Engineer: The target is the toxin RelE from an unclassified Candidatus Heimdallarchaeota.

Target sequence: MVKNHEFEVFLLPIASKELERLPKKIQKQIKDFLKNLNQPLLVSSRKLKGADDTYRVRIGDYRVLYKIYFEENIVVIIKIAHRKHAYK

Starting minibinder: QQQSEEQKLFLKFMKEILKSKDFQKAMEEAEEEIEEQELSEEEQDRKYIQAFSKFEEIAMKSYSEVLDQ

In silico complex, binder last:
């Protein structure tokens, strides 16, 4: 039985703060995504060039930046950044 | 079992450094710089990652020093 490649997902304080401010619908979408990061190899995301094991995923108007520490079985959520909207 | 304890120690050092006010200030400064410039999303992500990486190095060095003792 091989279901034990679970990673601990750690949100940096700034990322946690950002998440709590989001509209409830987007907050739920991001939280559902974060649940899947306990098995990060099963997650489809864009690997960022120029940084080790660092990834980006887009969820609505936001993107989530995270890094995987494969030897330590930890995922760190670095930032939840929103796309700047053009104002009139 | 030993691996689990090492993971907890690693996470402890990451949490200590990355919860610090110095790191929070560095991430806030990156955000302010991004707001002052018209940066692409890739450039914005690089700035966030650069700020994170500076403090990741501090955490990893501290963790490695404990393992060497």
């Amino acid at each position: 039985m091989v279901k034990n490649h679970e990673f601990e997902v750690f949100l940096l304080p700034i990322a946690s703060k950002e998440l709590e401010r989001l509209p409830k619908k987007i907050q739920k979408q991001i939280k559902d995504f974060l649940k899947n990061l306990n098995q990060p190899l099963l997650v489809s995301s864009r690997k960022l060039k120029g940084a080790d094991d660092t990834y980006r995923v887009r969820i609505g108007d936001y993107r989530v930046l995270y890094k995987i520490y494969f030897e330590e079985n930890i995922v760190v959520i670095i930032k939840i950044a929103h796309r700047k909207h053009a104002y009139k | 079992q030993q691996q689990s304890e090492e993971q907890k120690l690693f996470l402890k050092f990451m949490k200590e450094i990355l919860k610090s006010k110095d790191f929070q200030k560095a991430m806030e400064e990156a955000e302010e710089e991004i707001e002052e410039q018209e940066l692409s999303e890739e450039e914005q992500d690089r700035k966030y990652i650069q700020a994170f990486s500076k403090f990741e190095e501090i955490a990893m060095k501290s963790y490695s020093e404990v393992l060497d003792q």

All structures and binding effects discussed here are predicted by computation, not measured.

The first variant makes the binder replacements L11F, F23W, E41V and E56N. What happens?

Analyst: Originally, Leu11 rests on target Glu8, Phe10 and Ile74, and Phe23 on target Leu12. Glu41 forms salt bridges with target Arg58 and Arg63, and Glu56 with target Lys67. The set is predicted to impair binding, so the start remains the baseline. The larger rings find no new partners and those salt bridges vanish, which probably explains the loss.

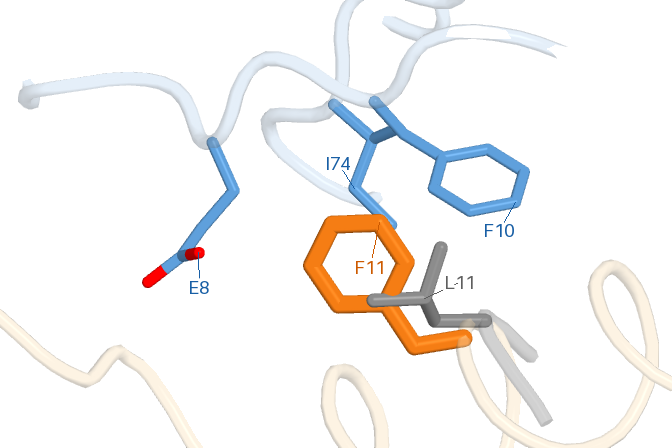
L11F is shown with target Glu8, Phe10 and Ile74, with the old side chain gray, the new one orange and target residues blue. These views use one predicted model apiece and draw its polar contacts as dashes; the text counts only contacts that most of the models share.

Engineer: What about F10Y, E35M, E42A and F52N?

Analyst: Binder Phe10 lies against target Tyr69, Glu72 and Ile74, and Phe52 covers target Leu12, Val76 and Ile78. Glu42 pairs with target Arg46 and Arg56, while Glu35 grazes target Lys84. The predicted effect is negative. The binder shifts, Tyr10 keeps only target Glu72, and Met35 and Ala42 hold nothing. Asn52 hydrogen-bonds to target Tyr69 but leaves Val76, and a small amide plausibly suits that hydrophobic patch poorly.

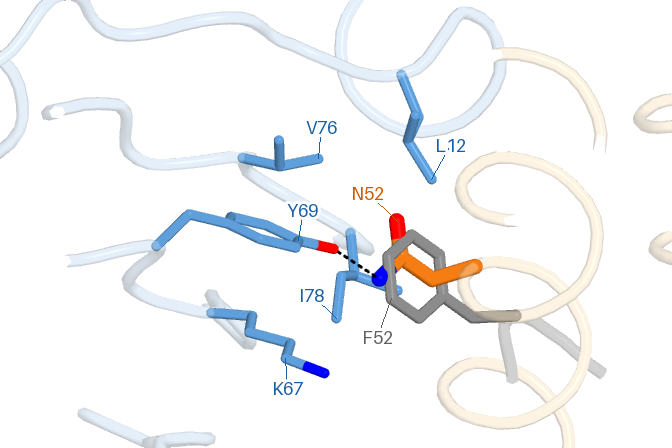
F52N is shown with target Leu12, Lys67, Tyr69, Val76 and Ile78.

Engineer: And F10Y, F23Y, D45T and Y48F?

Analyst: Besides revisiting binder Phe10 and Phe23, this changes Asp45, which pairs with target Arg56 and Arg63, and Tyr48, which leans on target Leu65 and Lys79. It is expected to hurt greatly. The aromatics keep their partners, but Thr45 offers target Arg56 only a hydrogen bond, and binder Gln44 releases target Arg63. Losing the acid between the arginines is a likely cause.

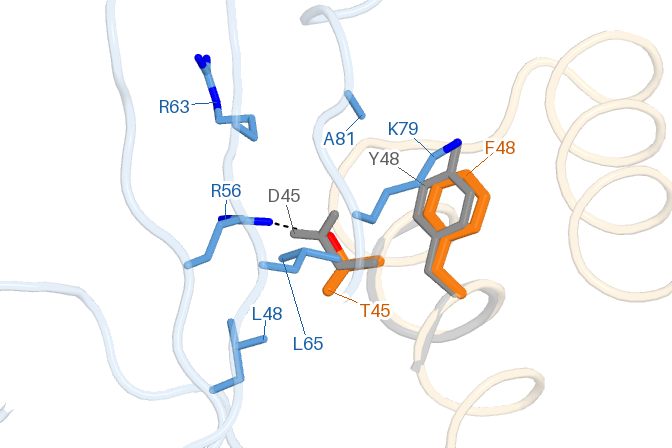
D45T and Y48F appear with target Leu48, Arg56, Arg63, Leu65, Lys79 and Ala81.

Engineer: How do E31K and F52L fare?

Analyst: Glu31 has a salt bridge to target Lys79, and Phe52 covers the hydrophobic patch. This variant is far inferior by the score. The binder repositions, the bridge disappears, and Leu52 reaches only target Ile78. Both the charge reversal and the reduced coverage could contribute.

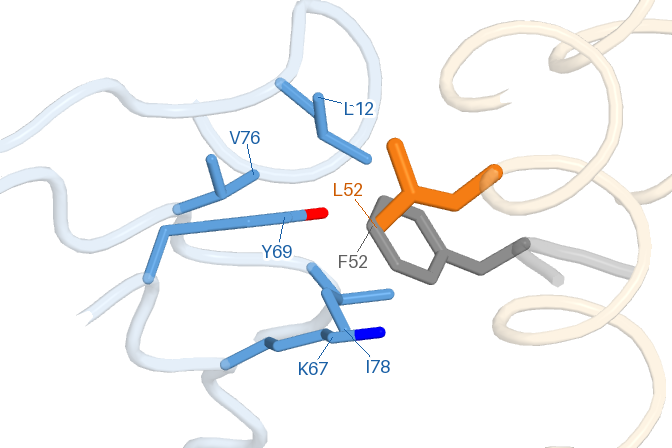
F52L appears beside target Leu12, Lys67, Tyr69, Val76 and Ile78.

Engineer: What do M14L and E31T do?

Analyst: Met14 touches target Tyr69, and Glu31 pairs with target Lys79. Predicted binding is about unchanged, so neither replacement is kept. Leu14 retains the tyrosine contact, and Thr31 settles against target Ile14 and Lys79, suggesting that this salt bridge is dispensable.

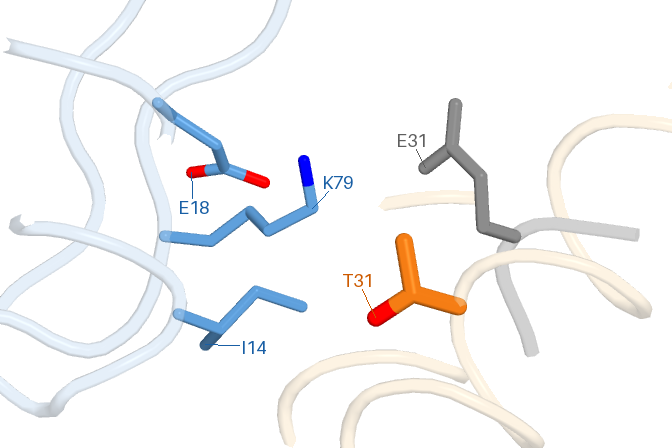
E31T is drawn with target Ile14, Glu18 and Lys79.

Engineer: And E35D with E42Y?

Analyst: Glu35 brushes target Lys84, and Glu42 bridges to target Arg46 and Arg56. The predicted effect is neutral. Asp35 behaves as before, while Tyr42 gives up the bridges and merely skims target Lys49. Those charge pairs apparently add little.

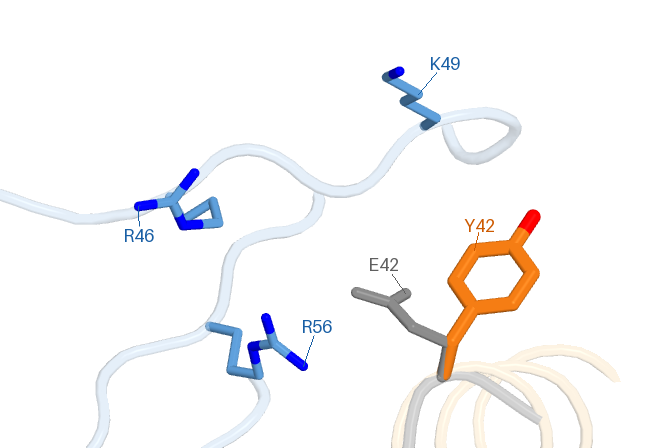
E42Y is drawn with target Arg46, Lys49 and Arg56.

Engineer: What comes of K15Y and E35L?

Analyst: Lys15 lies on target Phe10, and Glu35 is just within reach of target Lys84. The variant is level with the baseline by the score. Tyr15 adds target Pro13 and Leu35 meets target His85, while binder Glu41 loses its bridge to target Arg63. The extra packing seems to bring no net benefit.

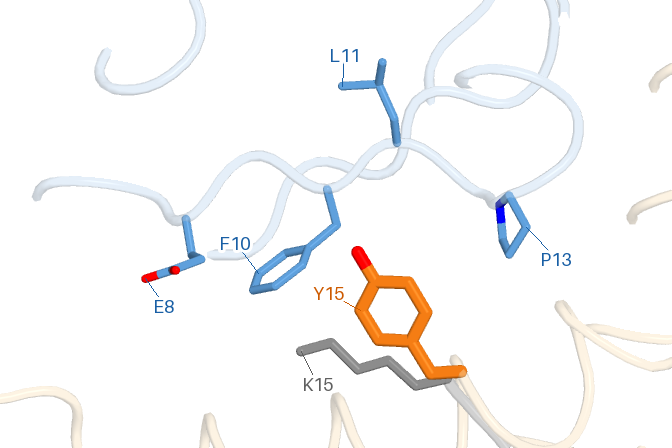
K15Y is shown with target Glu8, Phe10, Leu11 and Pro13.

Engineer: What about E6R and I34V?

Analyst: Glu6 has no lasting target contact, and Ile34 only grazes target Lys84. The pair is predicted to improve binding and becomes the baseline. Arg6 forms salt bridges with target Glu71 and Glu72, and binder Gln3 gains a hydrogen bond to the target's Glu71 backbone. Val34 holds nothing, so swapping a negative charge for a positive one beside this acidic loop is the likelier explanation.

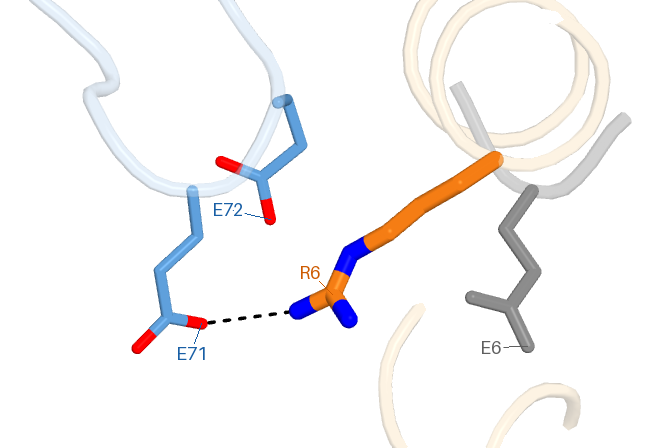
E6R appears with target Glu71 and Glu72.

Engineer: From there, how do R6Y and L18V compare?

Analyst: Arg6 holds that acidic loop, and Leu18 sits on target Leu12. The change is computed to be unfavorable. Tyr6 has no stable partner, Val18 moves to target Phe10 and Pro13, and binder Lys19 loses its hold on both. Either the missing charge or the rearranged packing may be responsible.

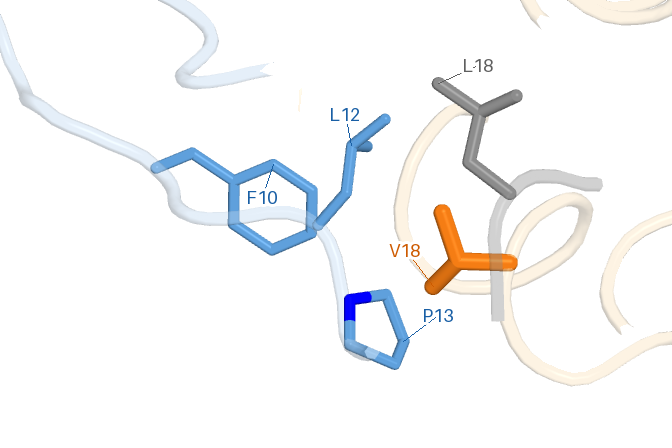
L18V appears with target Phe10, Leu12 and Pro13.

Engineer: And Q2S, F10L, E28K and E31T?

Analyst: Gln2 has no regular partner, binder Phe10 contacts target Tyr69, Glu72 and Ile74, Glu28 skims target Ile14, and Glu31 pairs with target Lys79. This variant is superior by the score, and all four replacements enter the baseline. Leu10 keeps the ring's partners, Thr31 hydrogen-bonds to target Lys79, and Ser2 and Lys28 add no contacts. Binder Gln3 gains target Asn73, and binder Gln7 gains packing against target Glu72. Leucine may let the first helix settle better, though its contribution is not isolated.

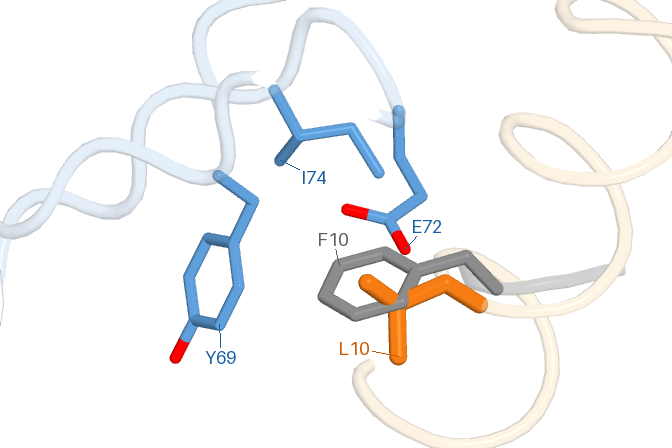
F10L is shown with target Tyr69, Glu72 and Ile74.

Engineer: What follows from T31S, Q37V, F52I and Y63F?

Analyst: Thr31 hydrogen-bonds to target Lys79 and Tyr63 to target Glu72. Phe52 now covers target Val76 and Ile78, and Gln37 is free of the target. The predicted effect is strongly negative. Ser31 keeps its bond and Val37 stays free, but Ile52 loses target Val76, and Phe63 lacks the bonding hydroxyl. Those losses are the likeliest causes.

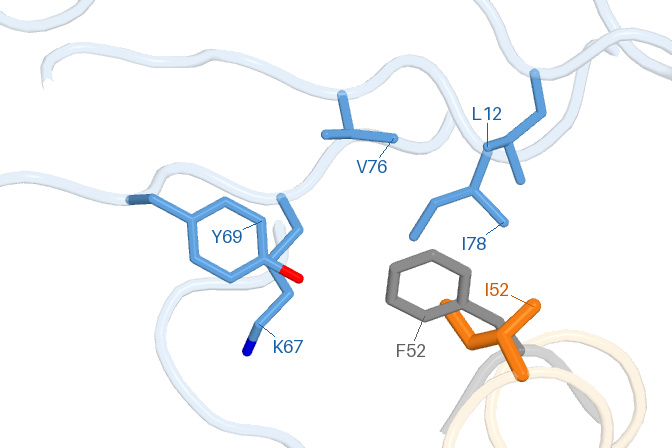
F52I is drawn with target Leu12, Lys67, Tyr69, Val76 and Ile78.

Engineer: How about L10M, K19A, F52L and Y63L?

Analyst: Leu10 rests on target Tyr69, Glu72 and Ile74, and Lys19 on target Phe10 and Pro13, with Phe52 and Tyr63 placed as just described. The set is predicted to impair binding severely. Met10 preserves its contacts, but Ala19 scarcely reaches target Pro13, Leu52 loses target Val76, and Leu63 cannot hydrogen-bond to target Glu72. Suspicion again falls on positions 52 and 63.

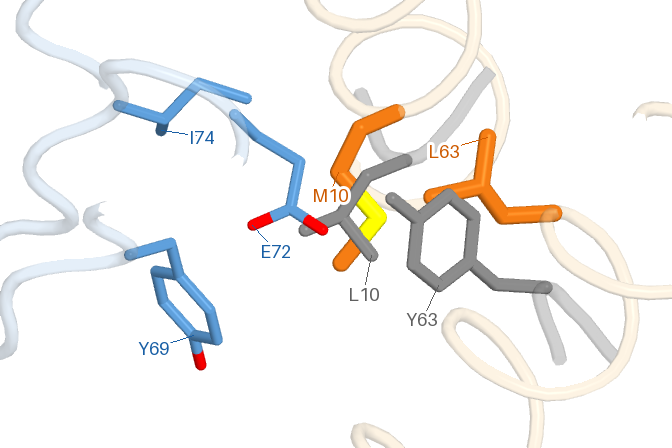
L10M and Y63L are shown with target Tyr69, Glu72 and Ile74.

Engineer: What do Q3D and Q24E change?

Analyst: Gln3 hydrogen-bonds to target Asn73 and the Glu71 backbone, while Gln24 brushes target Pro13 and Ile14. The pair is expected to make little difference and is not kept. Asp3 drops those bonds, and Glu24 gains a salt bridge to target Lys17. The effects may cancel, or both may be small.

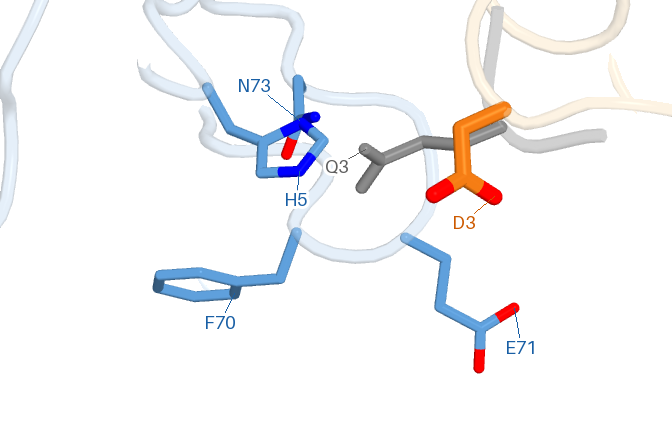
Q3D appears with target His5, Phe70, Glu71 and Asn73.

Engineer: And T31D, Y48W, E57A and V66A?

Analyst: Thr31 bonds to target Lys79, Tyr48 lies across target Leu65, Lys79 and Ala81, and Glu57 and Val66 have no steady partners. The result is computed to be neutral. Asp31 pairs with target Lys79 but sits near target Glu18, so repulsion may offset attraction. Trp48 loses target Leu65 while keeping the rest, and the alanines stay clear of the interface.

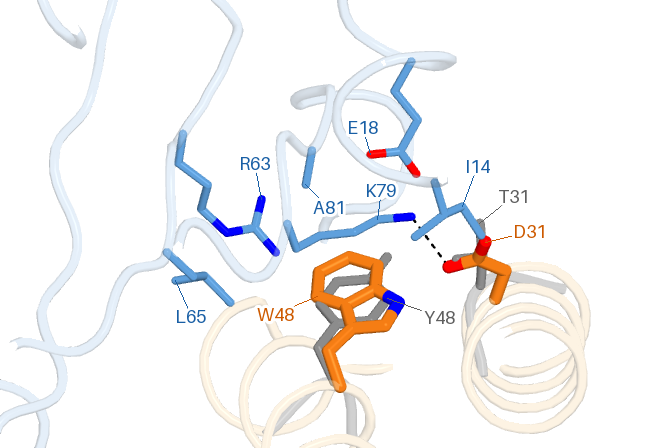
Y48W and T31D appear with target Ile14, Glu18, Arg63, Leu65, Lys79 and Ala81.

Engineer: What happens with L10V and Q44N?

Analyst: Leu10 spans target Tyr69, Glu72 and Ile74, and Gln44 hydrogen-bonds to target Arg63. These replacements are expected to hurt substantially. Val10 no longer reaches target Tyr69, Asn44 loses the arginine, and binder Gln7 lets go of target Glu72. Each new side chain is one carbon shorter, so reach probably matters at one or both sites.

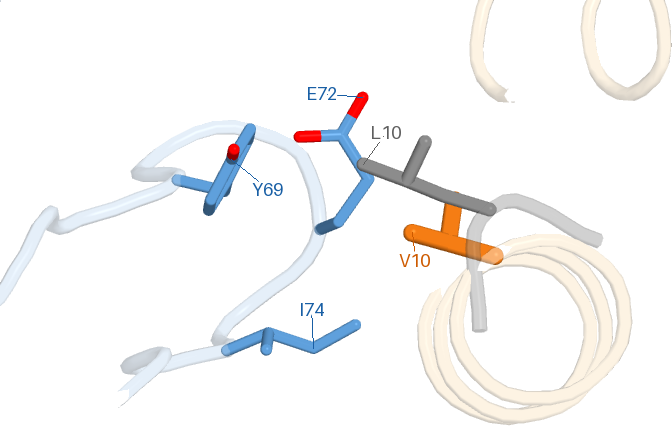
L10V is drawn with target Tyr69, Glu72 and Ile74.

Engineer: How do L18R and Q37M fare?

Analyst: Leu18 nestles against target Phe10 and Leu12, while Gln37 is off the interface. The variant is inferior by the score. Arg18 trades target Leu12 for Pro13, and binder Lys19 loses target Phe10 and Pro13. Met37 remains uninvolved, so the likely problem is disturbed hydrophobic packing around position 18, much as with valine.

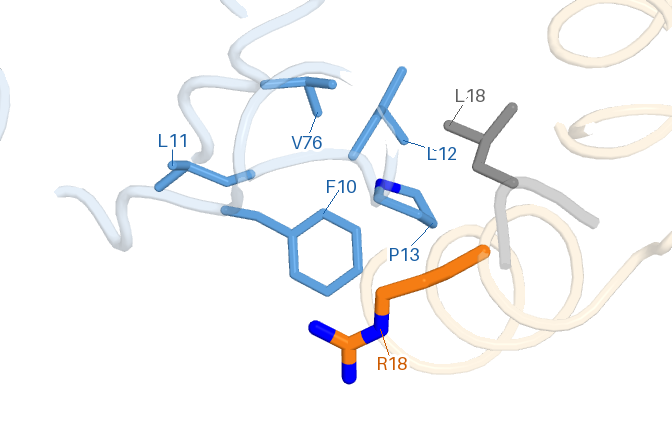
L18R is shown with target Phe10, Leu11, Leu12, Pro13 and Val76.

Engineer: What if L18R comes with K28Q, E41V and Y63F?

Analyst: Leu18 starts as before, and Lys28 grazes target Ile14. Glu41 now pairs with target Arg58 and Arg83, and Tyr63 bonds to target Glu72. This combination is computed to be highly unfavorable. Arg18 repeats its disturbance and Gln28 changes little, while Val41 loses the salt bridges and Phe63 the hydrogen bond. The larger drop suggests that at least one of those polar interactions matters.

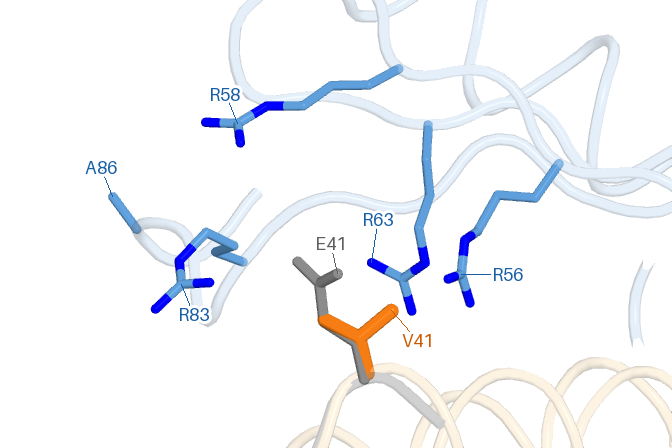
E41V is shown with target Arg56, Arg58, Arg63, Arg83 and Ala86.

Engineer: And M27W, T31Y, F52W and Y63N?

Analyst: Met27 touches target Ile14, Thr31 target Lys79, Phe52 target Val76 and Ile78, and Tyr63 target Glu72. The set is predicted to impair binding sharply. The bigger rings gain partners: both tryptophans reach target Leu12, and Tyr31 bonds to target Glu18. However, the binder shifts, Asn63 detaches, and binder Gln3 and Gln7 lose their bonds to target Asn73. The added bulk may pry the first helix from that loop.

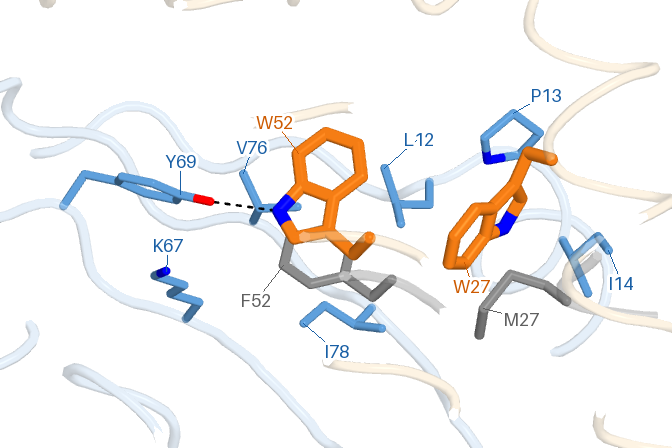
F52W and M27W appear with target Leu12, Pro13, Ile14, Lys67, Tyr69, Val76 and Ile78.

Engineer: What about E38G, S40T, R46M and Y48W?

Analyst: Binder Glu38, Ser40 and Arg46 lack lasting contacts, and Tyr48 covers target Leu65, Lys79 and Ala81. Predicted binding hardly changes, so the baseline stands. Gly38 and Thr40 remain free, Met46 skims target Lys49 and Gly50, and Trp48 again keeps target Lys79 and Ala81. Position 48 seems to tolerate a larger ring.

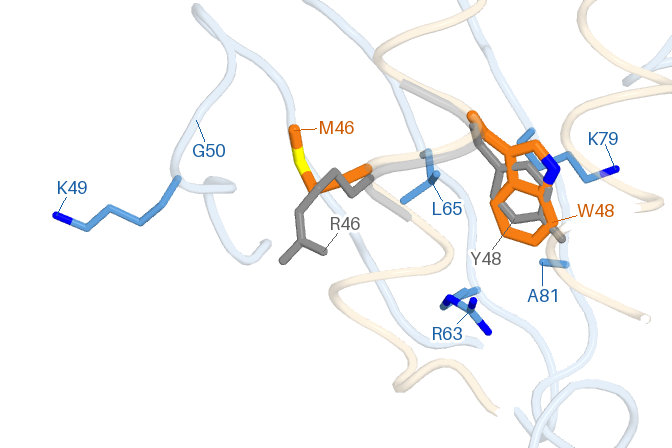
Y48W and R46M are drawn with target Lys49, Gly50, Arg63, Leu65, Lys79 and Ala81.

Engineer: Which design is best overall?

Analyst: The one carrying Q2S, E6R, F10L, E28K, E31T and I34V. It is far superior to the start by the score, and its interface is predicted with confidence.

Final sequence: QSQSERQKLLLKFMKEILKSKDFQKAMKEATEEVEEQELSEEEQDRKYIQAFSKFEEIAMKSYSEVLDQ

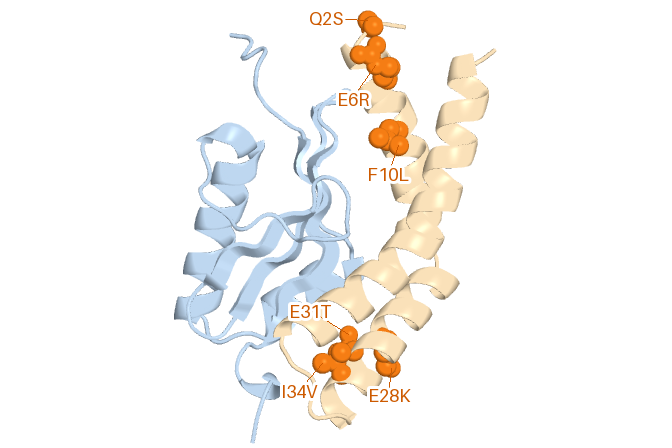
The final complex is shown with the target pale blue, the binder pale orange and side chains that differ from the start as orange spheres.

Engineer: So what does this target want from a binder?

Analyst: The predictions favor a hydrophobic center flanked by matching charges. At the center, they favor binder Phe52 on target Val76 and Ile78, and binder Leu18 on target Phe10 and Leu12. Every variant replacing either is predicted to be worse, though always with other replacements present. Binder position 10 suits a nonpolar side chain long enough to reach target Tyr69, such as leucine, and position 48 takes tyrosine or tryptophan.

At the target's acidic Glu71 and Glu72 loop, they favor arginine at binder position 6 and hydrogen bonds from binder Gln7 and Tyr63. Arg6 bonds to the loop's backbone in the final model, so its benefit may not need a fixed salt bridge. Facing target Arg56, Arg58, Arg63 and Arg83, they favor acids at binder positions 41 and 45 and glutamine at 44. Threonine at binder position 31 suffices for target Lys79.

The predictions argue against neutralizing those acids, shortening the side chains at 10 and 44 together, putting a smaller or charged residue in the hydrophobic center, and crowding it with several large rings.